User: The target is a VRR-NUC domain protein from Xylanimonas: MNRDQYVAAVAKDMTERALQSQVEALMRETGWMFFHPADNRPNARGRVQSITAGYPDLHGVRRDREIYIELKRQNGRVSDAQKTWLHALEALGHEVHVFRPDDLLSGRILAALTGRITTETKD

The starting design is an 86-residue minibinder: MSKKFRRFKEFKKENKAARILAIQFKELILDGYEDIKKRGGSDEEADKILDGFEEDVNKFYDDNEDNMEDDLKESVEELKDFLEED

The two are predicted to dock like this:
């Protein structure tokens, strides 16, 4: 098994919770304050879910940036409720992402968290 | 634990990029090292995990050096120097 095959296998098996834990660890180390909305009504298995249908999983703030992140398993579907929130936030000019395990393992998430800001795109 | 791994753990306490990129490449570093320990593998095999990490760090730097914040870029350059030591 080569490295690419190994990375793909890890991505396929990674849970959304494991992905969230890693992304939160990266956000802490790269200087983000962040909030994970909680659903305080546990499901039948005791898990807490989002309190608003489709609201993004993470909201991060730095001095120079604000970001909303939806997290998914590698083959997880973005629900219509989630799309509605992401589209509305993006239409208002917020930075939004849908991230999956391959985005983590490739370094694309870290690049997004540590990239230079072009908030003044005076186009 | 190999001497280089021990030095890396100490280096990580003072180098931001080492902490960040160890988190980023956790599956390659931690899982590789744990597998070697389970097999009773040598310190030389453990040091090869750090060689793989060096490759990952170099790729991240090459892909992102023009877009990295200056403090992180400097920290990554220090990490690259550490990993190149033998």
């Amino acid at each position: 098994m080569n490295r690419d095959q190994y990375v793909a296998a890890v991505a396929k098996d990674m849970t959304e919770r494991a992905l969230q834990s890693q992304v939160e660890a990266l956000m802490r180390e790269t200087g983000w304050m962040f909030f994970h909305p909680a659903d305080n009504r546990p499901n039948a298995r005791g898990r807490v879910q989002s309190i608003t249908a489709g609201y993004p999983d993470l909201h991060g703030v730095r001095r120079d940036r604000e970001i909303y992140i939806e997290l998914k398993r590698q083959n997880g579907r973005v629900s219509d409720a989630q799309k509605t929130w992401l589209h509305a936030l993006e239409a208002l000019g917020h930075e939004v992402h849908v991230f999956r395990p391959d985005d983590l393992l490739s370094g694309r998430i870290l690049a997004a968290l540590t990239g230079r800001i072009t908030t003044e795109t005076k186009d | 634990m190999s001497k280089k791994f021990r030095r890396f753990k100490e280096f990580k306490k003072e180098n931001k990029a080492a902490r960040i990129l160890a988190i980023q490449f956790k599956e390659l570093i931690l899982d590789g090292y744990e597998d070697i320990k389970k097999r009773g593998g040598s310190d030389e095999e453990a040091d090869k995990i750090l060689d793989g990490f060096e490759e990952d760090v170099n790729k991240f730097y090459d892909d992102n050096e023009d877009n990295m914040e200056d403090d992180l870029k400097e920290s990554v350059e220090e990490l690259k120097d550490f990993l190149e030591e033998d």

Where do they meet?

Expert: The site is mostly helical. The binder's second helix lies against target Y6, V10, Q22, A25, L26, E29, T30, L104 and L110, while its third and fourth helices touch target L110 and T114. Binder R19, D56, E69 and D70 form salt bridges with target E29, R3, R62 and R116, respectively. All structures and binding effects here are computed, not measured, and may be mistaken.

User: In the first round, I'm curious whether the binder mutation D56F leaves the target bound more firmly than the starting design does.

Expert: No, far less firmly, by prediction. Binder D56, in the third helix, pairs with target R3. Phenylalanine gives up that charge and rests against target S106. Although binder E55 picks up a bridge to R3, binder I23 loses its backbone hydrogen bond to target Q22, and binder E27 leaves target V10. The substitute bridge apparently cannot make up for these losses.

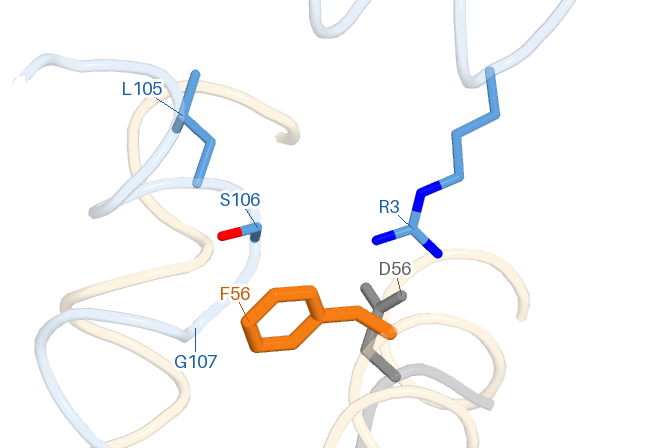
D56F near target R3, L105, S106 and G107, with the old side chain gray, the new one orange and target residues blue. Each close-up shows one of several predicted models, with close polar atoms joined by dashes; the text goes by what most predictions agree on, which may be fewer bonds.

User: True or false: L72V would boost the binder's predicted affinity.

Expert: False; predicted affinity goes down. Both side chains touch target T114 from the fourth helix, but valine is shorter and may fit less snugly. Binder I23 again loses its hydrogen bond to target Q22, though new contacts appear elsewhere.

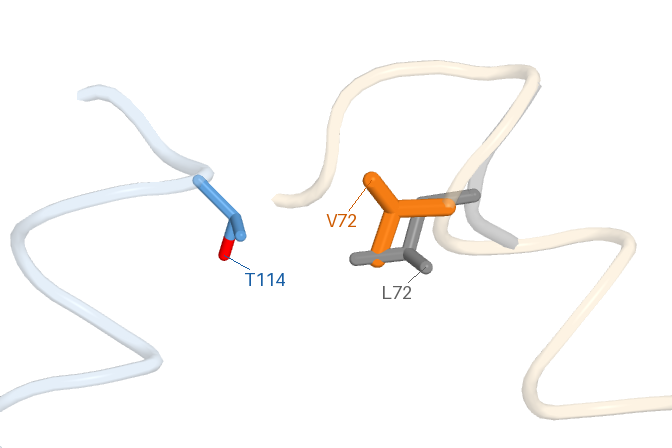
L72V beside target T114.

User: Does the I20N variant bind more tightly or more loosely in the predictions?

Expert: It is predicted to bind much more loosely. Binder I20, in the second helix, nestles against target E29, T30 and L110. With asparagine, no reliable bound arrangement emerges, so there are no new contacts to read. A small polar amide probably replaces that hydrophobic packing poorly.

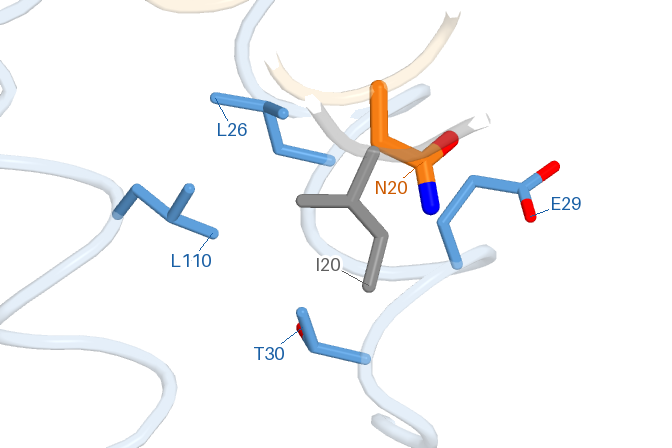
I20N among target L26, E29, T30 and L110.

User: Would I20M leave the target held more firmly?

Expert: No, the modelled hold is far weaker. Methionine reaches the same target residues as isoleucine, but hydrogen bonds from binder I23 to target Q22 and from binder Q24 to the backbone of target L104 disappear. Being hydrophobic seems insufficient here, and isoleucine's compact, branched shape may matter.

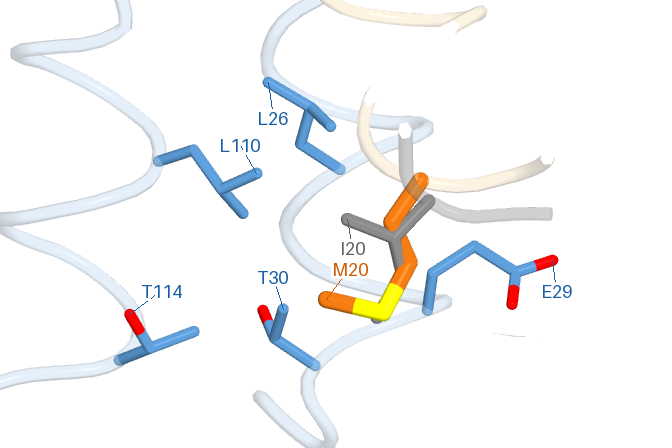
I20M with target L26, E29, T30, L110 and T114.

User: True or false: L28W would raise affinity.

Expert: False; computed affinity falls. Binder L28, in the second helix, leans on target Y6, and tryptophan touches both Y6 and target V7. The added contact doesn't explain the decline, though the bulky ring may fit awkwardly.

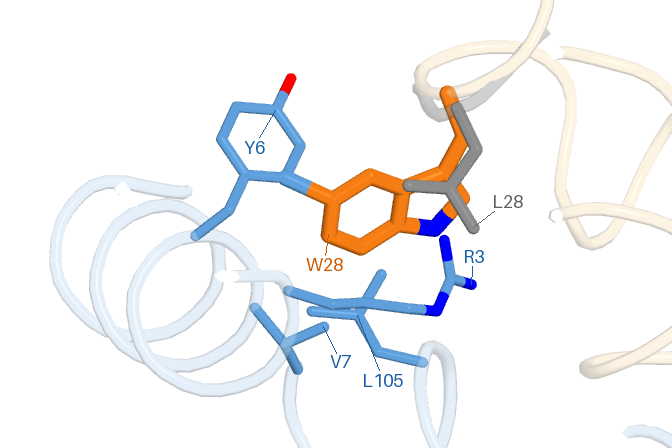
L28W near target R3, Y6, V7 and L105.

User: Is R19Y expected to bind more tightly or more loosely than the current lead?

Expert: Far more loosely, the prediction says. Binder R19, in the second helix, forms a salt bridge with target E29, and the tyrosine variant cannot be placed on the target with confidence. Losing the positive charge opposite that glutamate is a plausible cause.

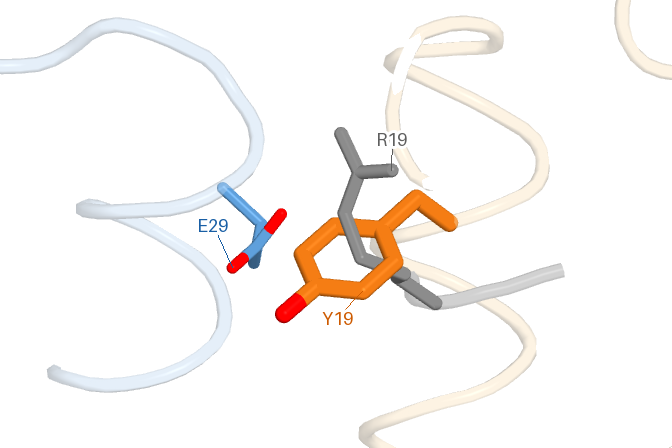
R19Y laid onto the earlier design's pose, beside target E29.

User: I'm curious whether I20H gives a firmer hold.

Expert: No, the predicted hold is weaker. Histidine keeps contact with target E29 and L110 but not T30, and binder I23 loses its hydrogen bond to target Q22. The setback is smaller than with asparagine or methionine, again suggesting that shape matters beyond hydrophobicity.

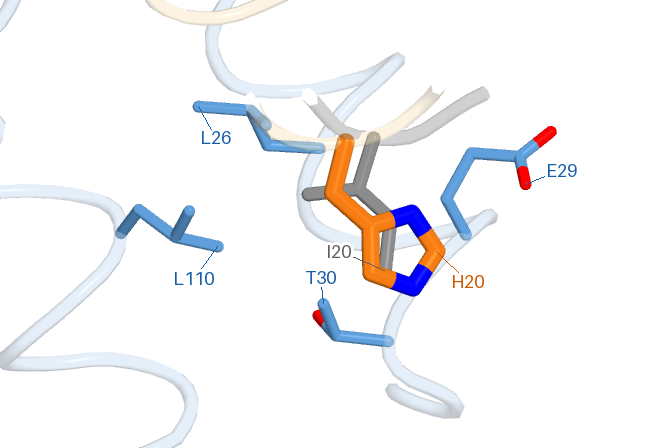
I20H among target L26, E29, T30 and L110.

User: True or false: E69Q would improve affinity.

Expert: False; modelled affinity drops. Binder E69, in a loop, bridges to target R62. Neutral glutamine instead lies against target T114 and hydrogen-bonds to its backbone, while binder I20 slips off target T30. The charge pair appears to be worth more than its replacement.

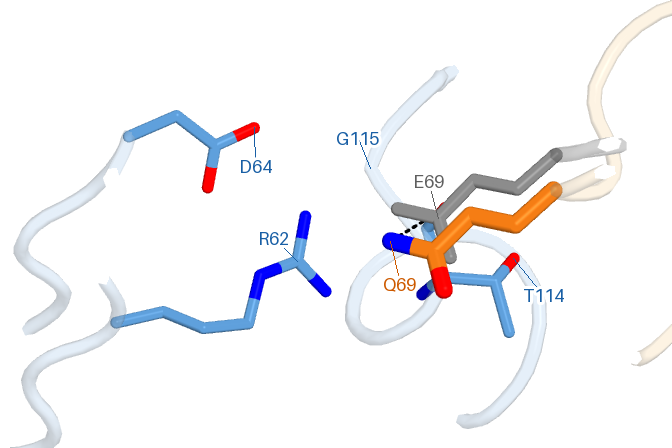
E69Q with target R62, D64, T114 and G115.

User: Does K16Y make binding tighter or looser?

Expert: Looser, as computed. Binder K16, in the second helix, only grazes target E29, and tyrosine merely brushes E29 and T30. Binder L21, F25 and F60 gain packing elsewhere, so the contacts offer no clear reason for the loss.

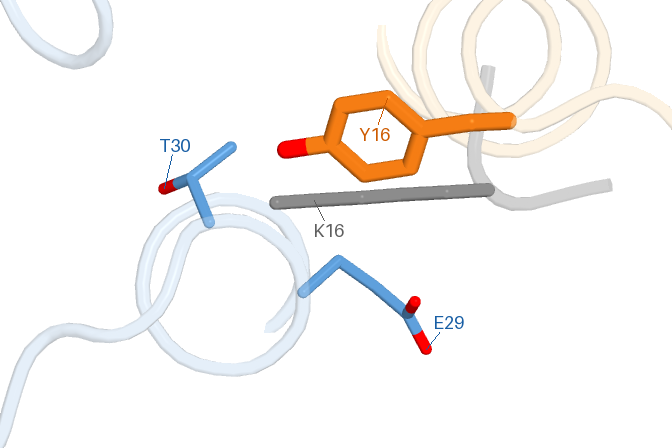
K16Y beside target E29 and T30.

User: Does Q24T leave the target bound more firmly than the current lead, still the starting design?

Expert: Yes, more firmly by prediction, and Q24T is carried forward. Binder Q24, in the second helix, touches target L104 and L110 and hydrogen-bonds to the L104 backbone. Threonine keeps only the packing against L104, but binder L21, F25 and L28 now meet target L110, L105 and V10, respectively. The shorter side chain may let the helix settle onto this hydrophobic surface, outweighing the lost hydrogen bond.

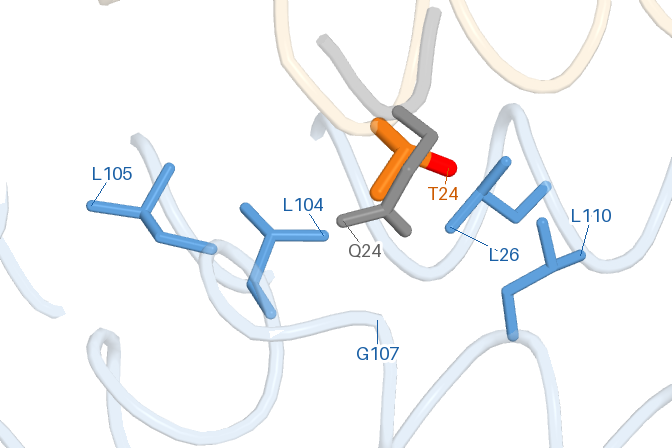
Q24T among target L26, L104, L105, G107 and L110.

User: True or false: adding L28V would boost affinity.

Expert: False; expected affinity goes down. In the current lead, binder L28 contacts target Y6, V7, V10 and L105, with a backbone hydrogen bond to Y6. Valine loses V10 and that bond, and binder T24 leaves target L104. Valine seems too short to span this patch.

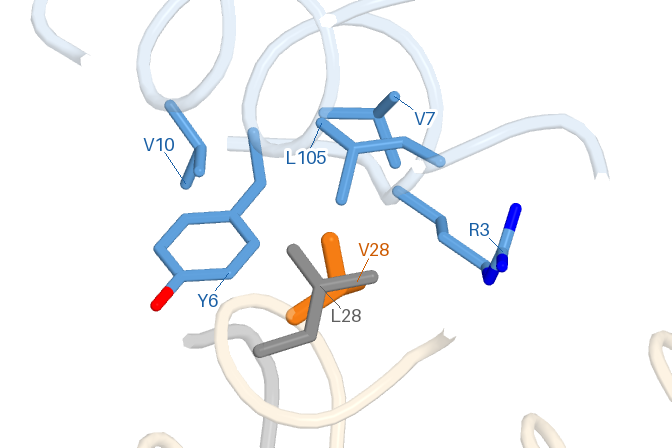
L28V with target R3, Y6, V7, V10 and L105.

User: Does the G32P variant bind more tightly or more loosely than the current lead?

Expert: More tightly in the prediction, so G32P joins Q24T. Glycine and proline both just skim target Y6 from the second helix, leaving the gain unexplained by contacts. Proline restricts the backbone and might favor a useful local shape, although it often disrupts helices.

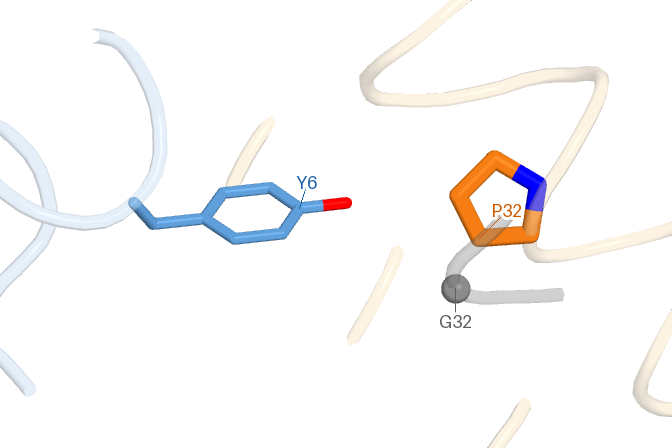
G32P beside target Y6.

User: I'm curious whether I49V makes the hold firmer in this round.

Expert: Yes, the computed hold is firmer, and I49V is kept alongside Q24T and G32P. Neither isoleucine nor valine at this third-helix position makes lasting contact with the target. Trimming a methyl group could adjust the binder's own packing, but that is conjecture.

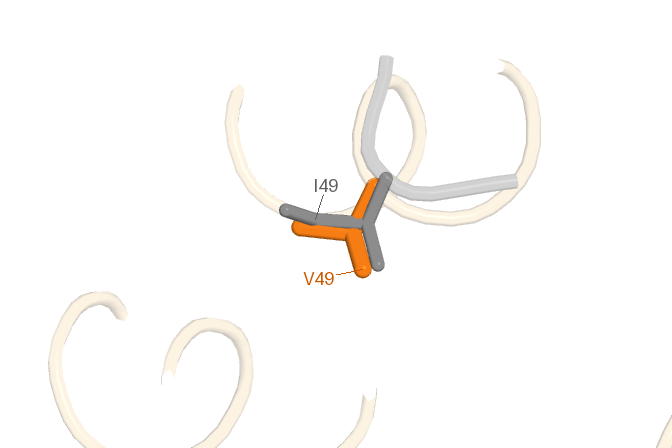
I49V, with no target residue close enough to be drawn.

User: True or false: L72F would increase affinity.

Expert: False; predicted affinity decreases. Phenylalanine rests on target T114 as leucine does, while binder E55 loses its packing against target R3. With valine also unfavorable, leucine's size and shape seem better suited to this spot.

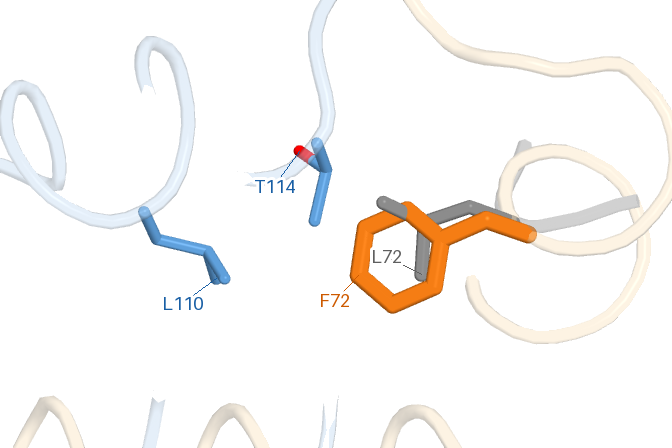
L72F near target L110 and T114.

User: Is binding tighter or looser with L21F?

Expert: Looser, as modelled. Binder L21, in the second helix, sits against target L110. Phenylalanine keeps that partner without adding another, and binder E55 again comes off target R3. The larger, rigid ring may nudge the helices out of their preferred fit.

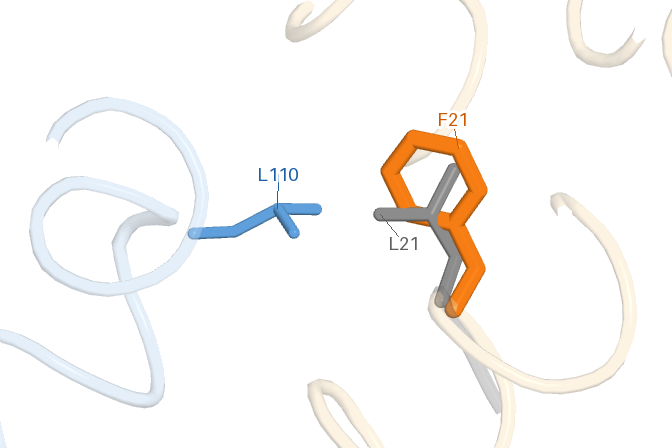
L21F beside target L110.

User: Would M68W leave the target bound more firmly than the current lead does?

Expert: No, it is predicted to be bound far less firmly. Binder M68, in a loop, scarcely reaches target R116, and tryptophan only grazes target T114. Yet the binder shifts on the target: its I20, L21 and E27 lose target T30, L110 and M14, respectively, while other contacts form. Accommodating the large ring may disturb the wider interface.

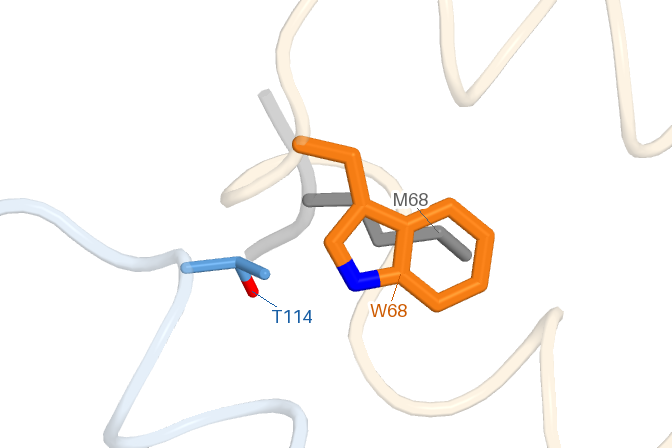
M68W beside target T114.

User: True or false: E27Q would lift affinity.

Expert: False; computed affinity stays about level, so the current lead keeps E27. Both side chains lie against target M14 from the second helix. Their similar shape probably matters more to that contact than their charge.

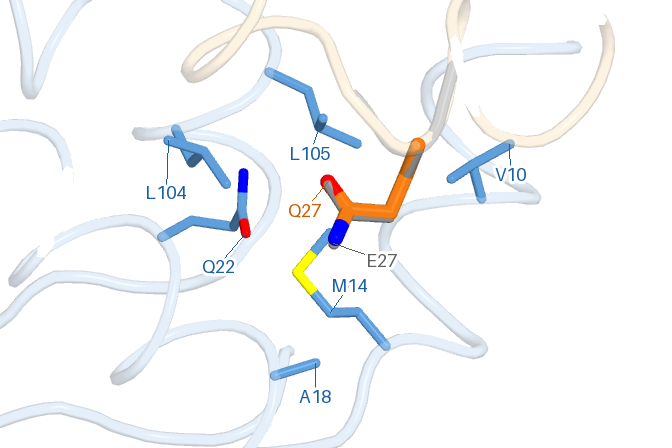
E27Q with target V10, M14, A18, Q22, L104 and L105.

User: Does L28F bind more tightly or more loosely than the current lead?

Expert: Much more loosely, by prediction. Of leucine's partners, target Y6, V7, V10 and L105, phenylalanine retains only L105. Binder K26, E27 and E55 also lose their packing against target Q22, M14 and R3. A flat ring apparently cannot reproduce leucine's fit.

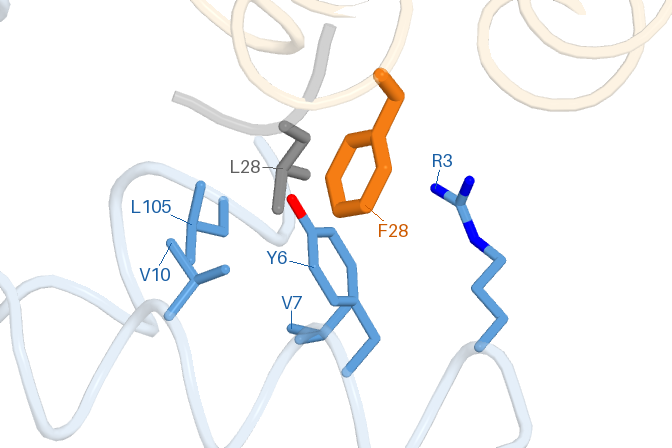
L28F among target R3, Y6, V7, V10 and L105.

User: Which design comes out best overall, and what does this target want from a binder?

Expert: The best carries Q24T, G32P and I49V. It is predicted to bind far better than the start, with a confidently modelled interface. Its sequence is: MSKKFRRFKEFKKENKAARILAITFKELILDPYEDIKKRGGSDEEADKVLDGFEEDVNKFYDDNEDNMEDDLKESVEELKDFLEED

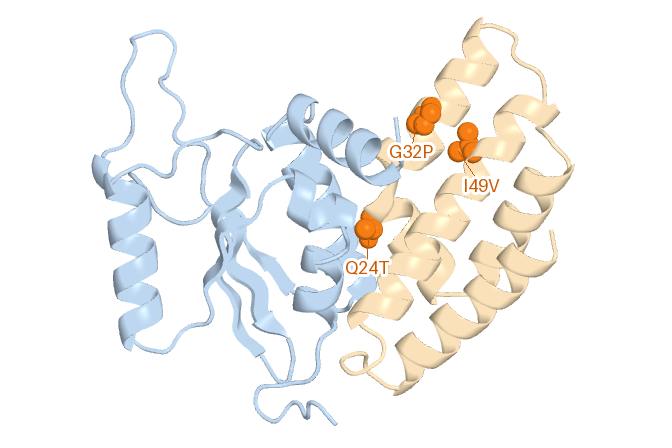
The final complex, with the target pale blue, the binder pale orange and the side chains changed by Q24T, G32P and I49V as orange spheres.

The predictions favor a closely fitted, largely hydrophobic face on the binder's second helix. They prefer isoleucine at 20 against target E29, T30 and L110, leucine at 21 against target L110, a small threonine at 24 against target L104, and leucine at 28 across target Y6, V7, V10 and L105. In the fourth helix, leucine at 72 suits target T114. Binder I23, F25 and F60 add packing, though no mutation tests them.

Around that face, the predictions favor complementary charges: binder R19 opposite target E29, D56 opposite target R3 and E69 opposite target R62. The bridge from binder D70 to target R116 is untested, and the charge at binder 27 appears dispensable. Proline at binder 32 and valine at 49 help for reasons the contacts don't reveal.

They disfavor removing the tested salt bridges, replacing binder I20, shortening L28 or L72 to valine, and placing aromatic rings at binder 16, 21, 28, 68 or 72. On this target, side-chain fit appears to count for more than added bulk.